Designing a minibinder for an FCP1 homology domain

The surface this binder covers, on an FCP1 homology domain-containing protein from Ignavibacteriota, is made mostly of loops. They offer exposed backbone, several glycines and scattered charges, beside a helical patch where leucine and tryptophan lie among acidic residues.

Target sequence: MKILLDIDDTALITKDRGKTWSEHPLLRALINQYDVVLYSGNPEIAKYHKEWKTKGYIPKGSDYLPKAEVLIDNDSDLWKETVEVKKCYKSIDSFLKSTRKQK

The binder has 74 residues and three helices. Its third helix lies along the target's helical patch, while its second helix and its loops meet the target's loops.

Starting design: MKEEKIKKEEYIKENEKVIEKIKKVMIKKGYSIEELIKQENYYKEFAENGEVSLRHLRVFLKYLQRLLKRIEND

Both the structures and the effects on binding described here are computational predictions, not measurements. Each mutant is built on the running best and compared with it, and every edit names a binder residue.

1. The first mutant carries p.Arg55Ile, in helix 3, where the arginine rests against target Thr82. Computed binding holds steady. The isoleucine leans on target Glu81 instead, suggesting that this position can do without a positive charge. The starting design remains the running best.

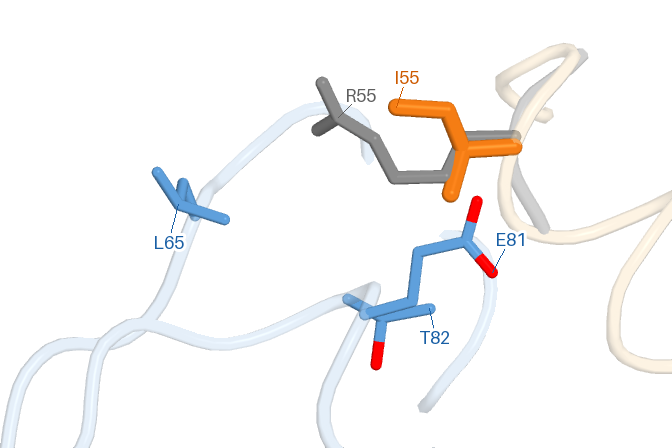
The p.Arg55Ile edit, with the old side chain in gray, the new one in orange, and target Leu65, Glu81 and Thr82 in blue. In every panel, a dashed line is a polar contact in that particular model; only those that persist from model to model count as bonds in the text.

2. In the loop after helix 1, p.Tyr31Lys replaces a ring that lies against target Arg17. The predicted effect is negative. The lysine finds no lasting partner, and binder Lys29 and Ser32 lose their backbone hydrogen bonds to Arg17. The ring may help seat this loop, a job that a positive charge would do poorly beside an arginine.

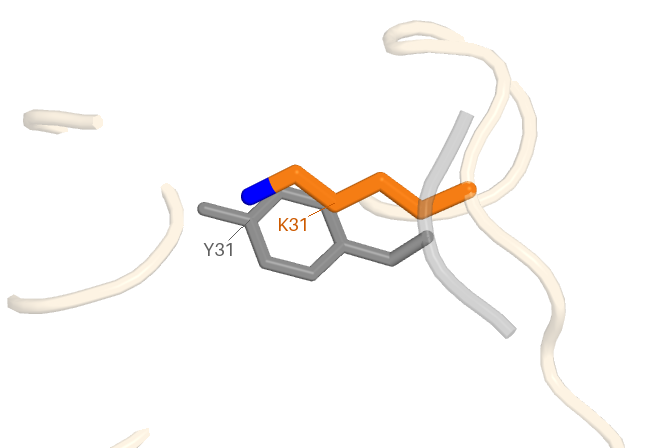
The p.Tyr31Lys edit, with the old binder laid onto the new pose and no target residue near enough to draw.

3. The edit p.Glu35Lys reverses a charge in helix 2, where the glutamate touches target Trp21 and sits near target Asp8. Computed binding goes up, and this mutant becomes the running best. The lysine keeps the Trp21 contact and forms a salt bridge with Asp8. The gain could come from that new pairing, from ending the repulsion between two acids, or from both.

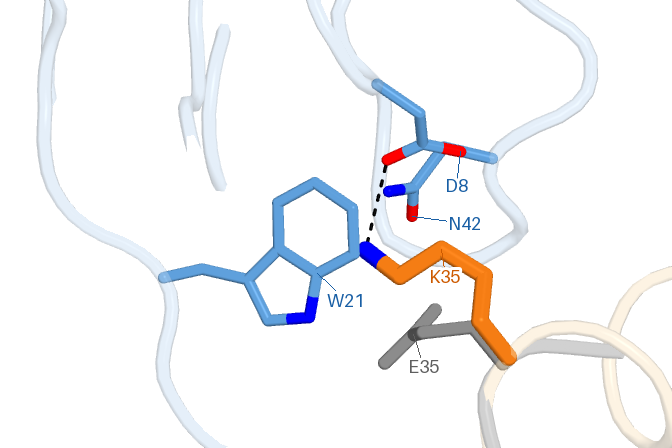
The p.Glu35Lys edit beside target Asp8, Trp21 and Asn42.

4. With p.Arg55Tyr, an aromatic ring replaces the arginine that now contacts target Leu65 and Thr82. Computed binding goes down sharply. The tyrosine only grazes Thr82, and neighboring binder His56 loses a hydrogen bond to the backbone of target Ser62. Since isoleucine is tolerated, a poor fit for the large, rigid ring is a likelier cause than the missing charge.

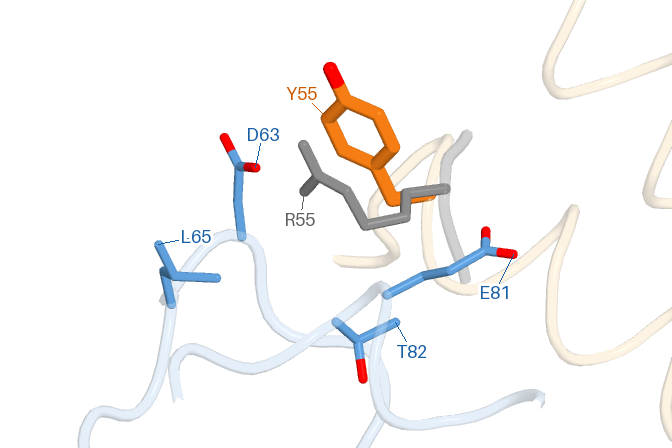
The p.Arg55Tyr edit among target Asp63, Leu65, Glu81 and Thr82.

5. Next comes p.Ser32Asp + p.Lys35Phe. The loop serine shares a backbone hydrogen bond with target Arg17 and touches Gly18 and Lys19, while the lysine meets target Asp8 and Trp21. The pair is predicted to be damaging. The aspartate preserves the serine's contacts, but the phenylalanine gives up the salt bridge and the Trp21 contact and presses against Asp8. A nonpolar ring beside a carboxylate may be costly, though either edit could be responsible.

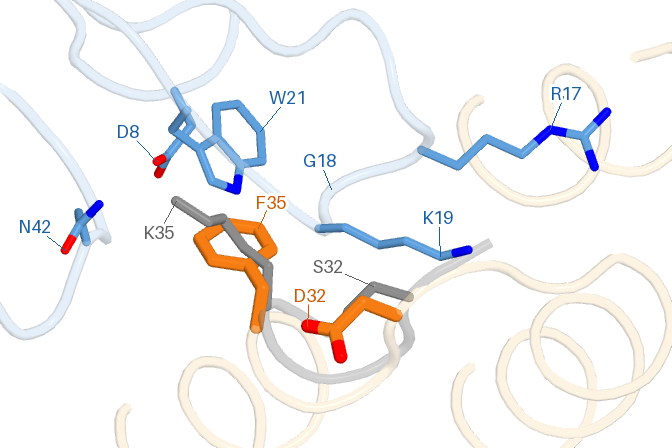
The p.Ser32Asp + p.Lys35Phe edits with target Asp8, Arg17, Gly18, Lys19 and Trp21.

6. On its own, p.Lys35Thr puts a small polar residue in place of the lysine paired with target Asp8. It is predicted to be tolerated, and the running best keeps its lysine. Threonine hardly reaches target Asp8 or Trp21, so the salt bridge looks dispensable. The gain in mutant 3 probably owes more to removing the glutamate.

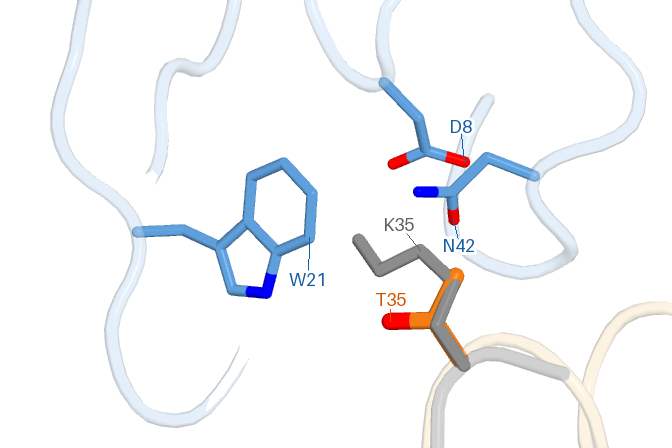
The p.Lys35Thr edit near target Asp8, Trp21 and Asn42.

7. Two helix 3 residues change in p.Tyr63Glu + p.Arg66Ala. The tyrosine skims target Asp75, Leu78 and Trp79, and the arginine lies on Leu78 while forming salt bridges with target Asp75 and Asp77. Computed binding goes down. The glutamate hydrogen bonds to Trp79 but brings a negative charge close to Asp75, and the alanine loses the salt bridges. Both edits plausibly weaken the match to this acidic patch, but their shares cannot be separated.

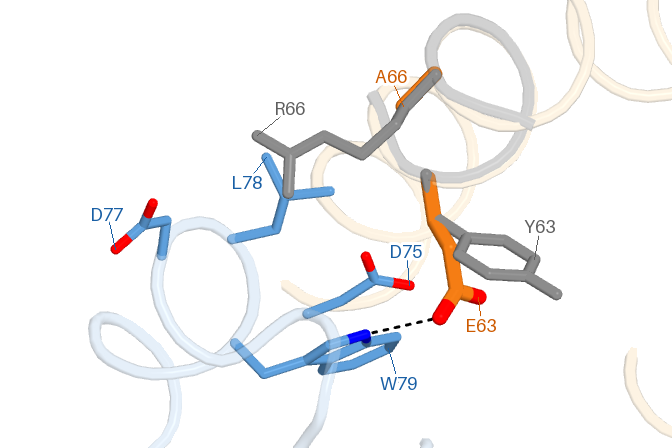
The p.Tyr63Glu + p.Arg66Ala edits facing target Asp75, Asp77, Leu78 and Trp79.

8. The mutant p.Phe46Arg + p.Glu51Gln alters a helix 2 phenylalanine that brushes target Lys60 and a loop glutamate just within reach of target Gly61 and Ser62. The predicted effect is positive, and both edits join the running best. The arginine hydrogen bonds to the Lys60 backbone as binder Tyr42 stops doing so, while the glutamine stays peripheral. Binder Tyr42 and Tyr63 also settle against target Asn42 and Trp79, respectively. Exposed backbone suits a long hydrogen bond donor, but removing the glutamate's charge may matter too.

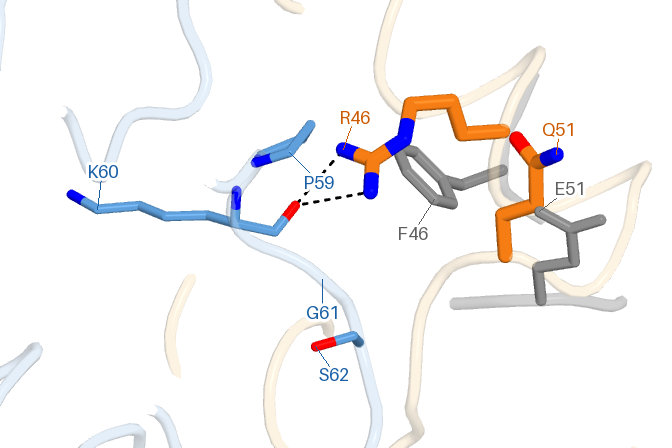
The p.Phe46Arg + p.Glu51Gln edits alongside target Pro59, Lys60, Gly61 and Ser62.

9. In helix 2, p.Asn49Lys changes a residue with no consistent target contact. Computed binding is essentially unchanged, and the edit is not kept. The lysine finds no partner either, as expected for a position outside the interface.

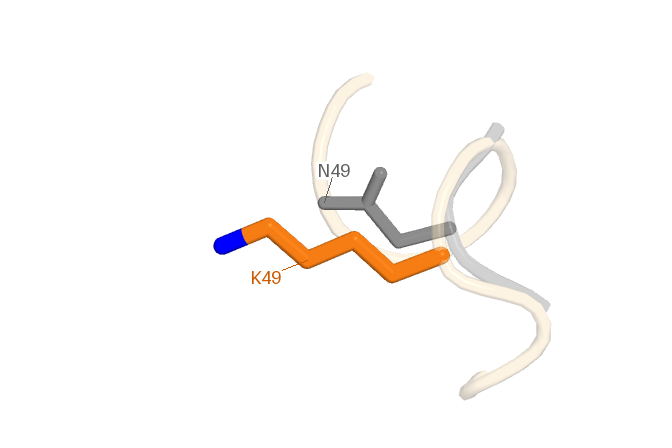
The p.Asn49Lys edit, with no target residue close enough to show.

10. The edit p.Tyr31Phe removes the hydroxyl from the loop ring resting on target Arg17. The predicted effect is neutral, so the tyrosine stays. Phenylalanine makes the same contact. Taken with the lysine in mutant 2, this points to the ring as the useful part of the side chain.

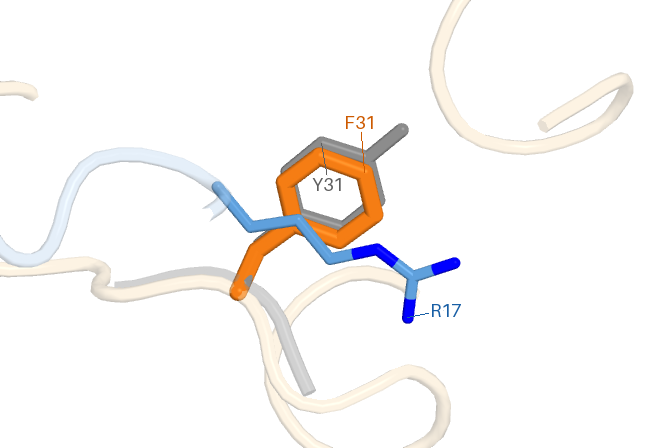
The p.Tyr31Phe edit next to target Arg17.

11. In p.Tyr42Phe + p.Tyr63Arg, the first tyrosine, on helix 2, covers target Gly41, Asn42 and Pro43, and the second touches target Trp79. Together the edits are predicted to be damaging. Those contacts all survive, and the arginine adds a salt bridge to target Asp75, though binder Lys62 loses its own to target Glu81. The contacts do not clearly explain the drop or single out either edit.

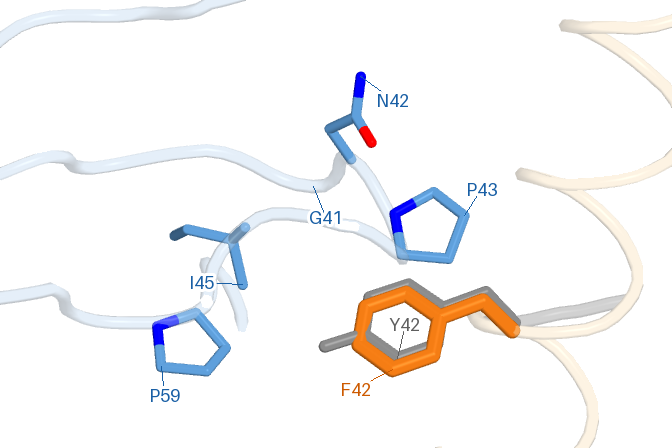
The p.Tyr42Phe edit with target Gly41, Asn42, Pro43, Ile45 and Pro59.

12. Both edits in p.His56Asp + p.Arg66Gln fall on helix 3. The histidine nestles against target Lys60, Gly61 and Thr82, hydrogen bonding to target Tyr39 and the backbone of Gly61 and Ser62. The arginine pairs with target Asp75 and Asp77. The predicted effect is strongly negative. The aspartate keeps the backbone bonds but loses Tyr39 and Lys60, and the glutamine retains only a contact with target Leu78. A looser fit and the lost charge pairing may both contribute.

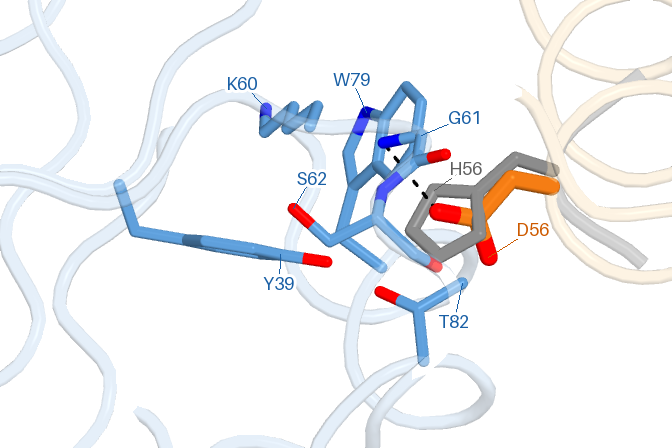
The p.His56Asp edit among target Tyr39, Lys60, Gly61, Ser62 and Thr82.

13. With p.Gln39Trp, a bulky ring replaces a helix 2 glutamine that lightly touches target Gly41 and Pro43. The edit is predicted to be tolerated but is not carried forward. The tryptophan lies against Gly41, and binder Phe60 gains contacts with target Lys60 and Trp79. There seems to be room here, but little reward for filling it.

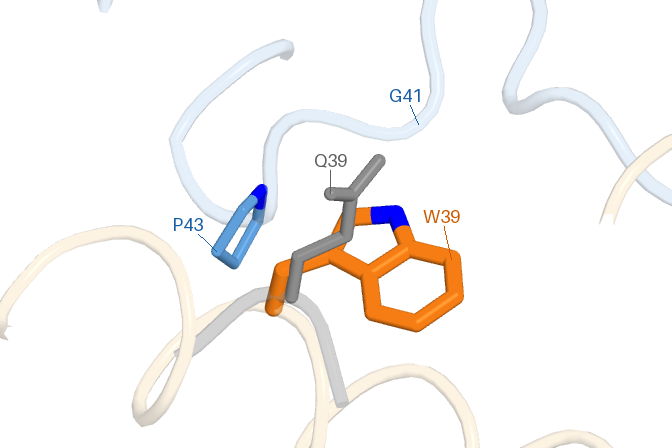
The p.Gln39Trp edit beside target Gly41 and Pro43.

14. The single edit p.His56Arg lengthens the side chain that sits between target Tyr39, Thr82 and the Lys60 to Ser62 loop. It is predicted to be severely damaging. The arginine hydrogen bonds to target Tyr39 and Thr82 and to the backbone of Ser62 and Tyr64, yet binder Tyr42 loses its hold on target Gly41, Asn42 and Pro43. Making room for the longer residue may shift the binder, costing more than the new bonds return.

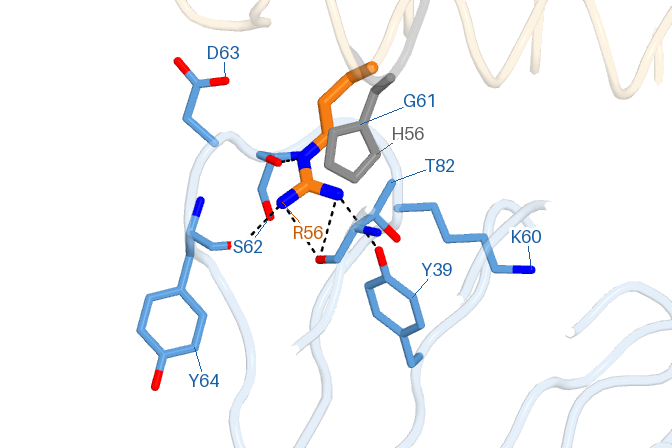
The p.His56Arg edit with target Tyr39, Gly61, Ser62, Tyr64 and Thr82.

15. The pair p.Tyr42Val + p.His56Asn shrinks both the ring over target Gly41 to Pro43 and the histidine beside target Gly61. Computed binding goes down. The valine scarcely reaches Pro43, while the asparagine keeps the bonds to the target backbone but loses target Tyr39 and Lys60. The smaller residues probably fill their sites less well, though neither is tested alone.

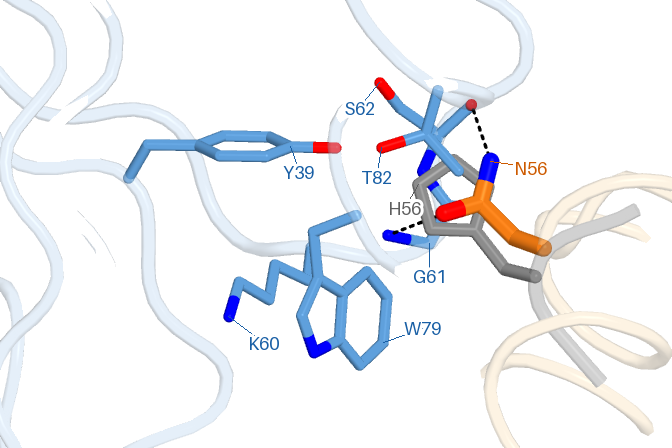
The p.His56Asn edit near target Tyr39, Lys60, Gly61, Ser62 and Thr82.

16. Two partners of target Arg17 change in p.Tyr31Asp + p.Asp74Lys: the loop ring that lies against it and the terminal aspartate that forms a salt bridge with it. Computed binding goes down steeply. The new aspartate makes its own salt bridge to Arg17, but the lysine puts a positive charge nearby, and binder Lys29 and Ser32 lose their backbone bonds to it. Those bonds also vanish in mutant 2, hinting that charge pairing cannot replace the ring, although repulsion from the lysine may share the blame.

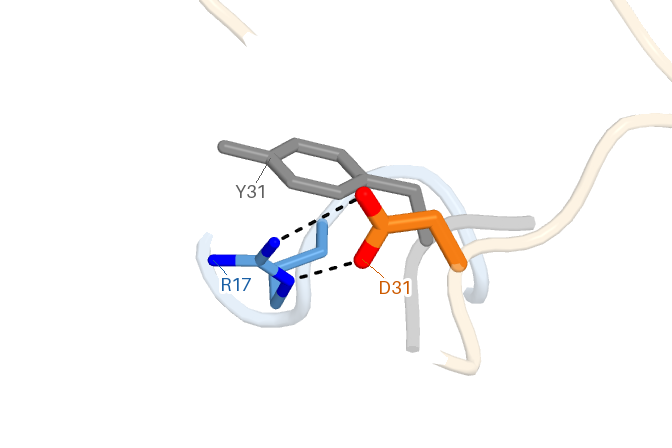
The p.Tyr31Asp edit beside target Arg17.

17. On helix 2, p.Lys35Arg + p.Tyr43Ile replaces the lysine at target Asp8 and Trp21 and a tyrosine that contacts target Gly41. Computed binding stays about level, and the running best stands. The arginine reproduces the lysine's interactions, while the isoleucine makes no persistent contact, suggesting that the ring at position 43 adds little.

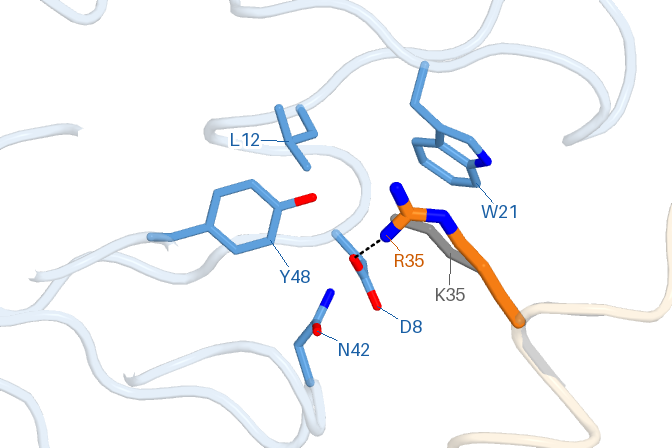
The p.Lys35Arg edit with target Asp8, Leu12, Trp21, Asn42 and Tyr48.

18. The edit p.Tyr43Glu puts an acid in place of that same tyrosine at target Gly41. It is predicted to be advantageous and enters the running best. The glutamate itself only brushes Gly41. Binder Gln39 gains a hydrogen bond to the Gly41 backbone, and binder His56 meets target Trp79 while giving up its bonds to target Tyr39 and Gly61. Binder Tyr42 also loses touch with target Asn42. The benefit may be indirect, but these mixed changes leave its cause unclear.

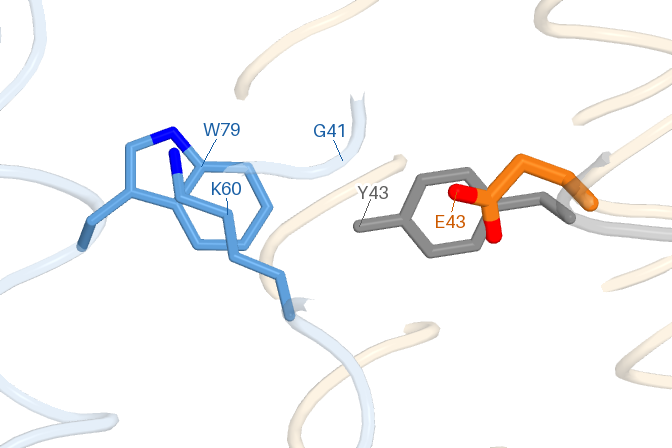
The p.Tyr43Glu edit near target Gly41, Lys60 and Trp79.

The overall best is mutant 18, which carries p.Glu35Lys + p.Tyr43Glu + p.Phe46Arg + p.Glu51Gln. Its computed binding is far above that of the starting design, and its interface is predicted with confidence.

Final design: MKEEKIKKEEYIKENEKVIEKIKKVMIKKGYSIEKLIKQENYEKERAENGQVSLRHLRVFLKYLQRLLKRIEND

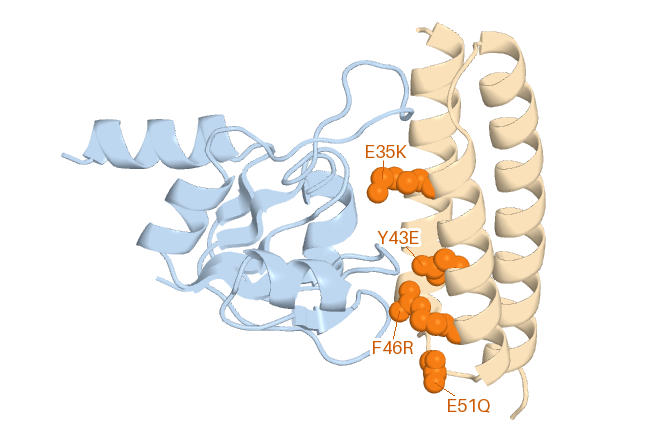
The whole final complex, with the target in pale blue, the binder in pale orange and the side chains that differ from the start as orange spheres.

So what does this target want from a binder? At target Arg17, the predictions favor an aromatic ring at binder position 31, either tyrosine or phenylalanine, with backbone hydrogen bonds on both sides. Near target Asp8, they favor lysine, arginine or threonine at binder position 35. Along the glycine-bearing target loops, they favor binder His56 and Glu43, as well as Arg46 and Gln51 taken together. Keeping binder Tyr42 over target Pro43, Tyr63 against target Trp79 and Arg66 opposite target Asp75 and Asp77 also looks preferable, though that evidence comes only from paired edits.

The predictions argue against a charged residue at binder position 31, an acid at 35, tyrosine at 55 and arginine at 56, and every mutant that replaces His56 loses computed binding. They also give no automatic reward for an extra salt bridge or hydrogen bond. On this surface they favor relieving a charge clash and keeping the binder seated against the target's loops.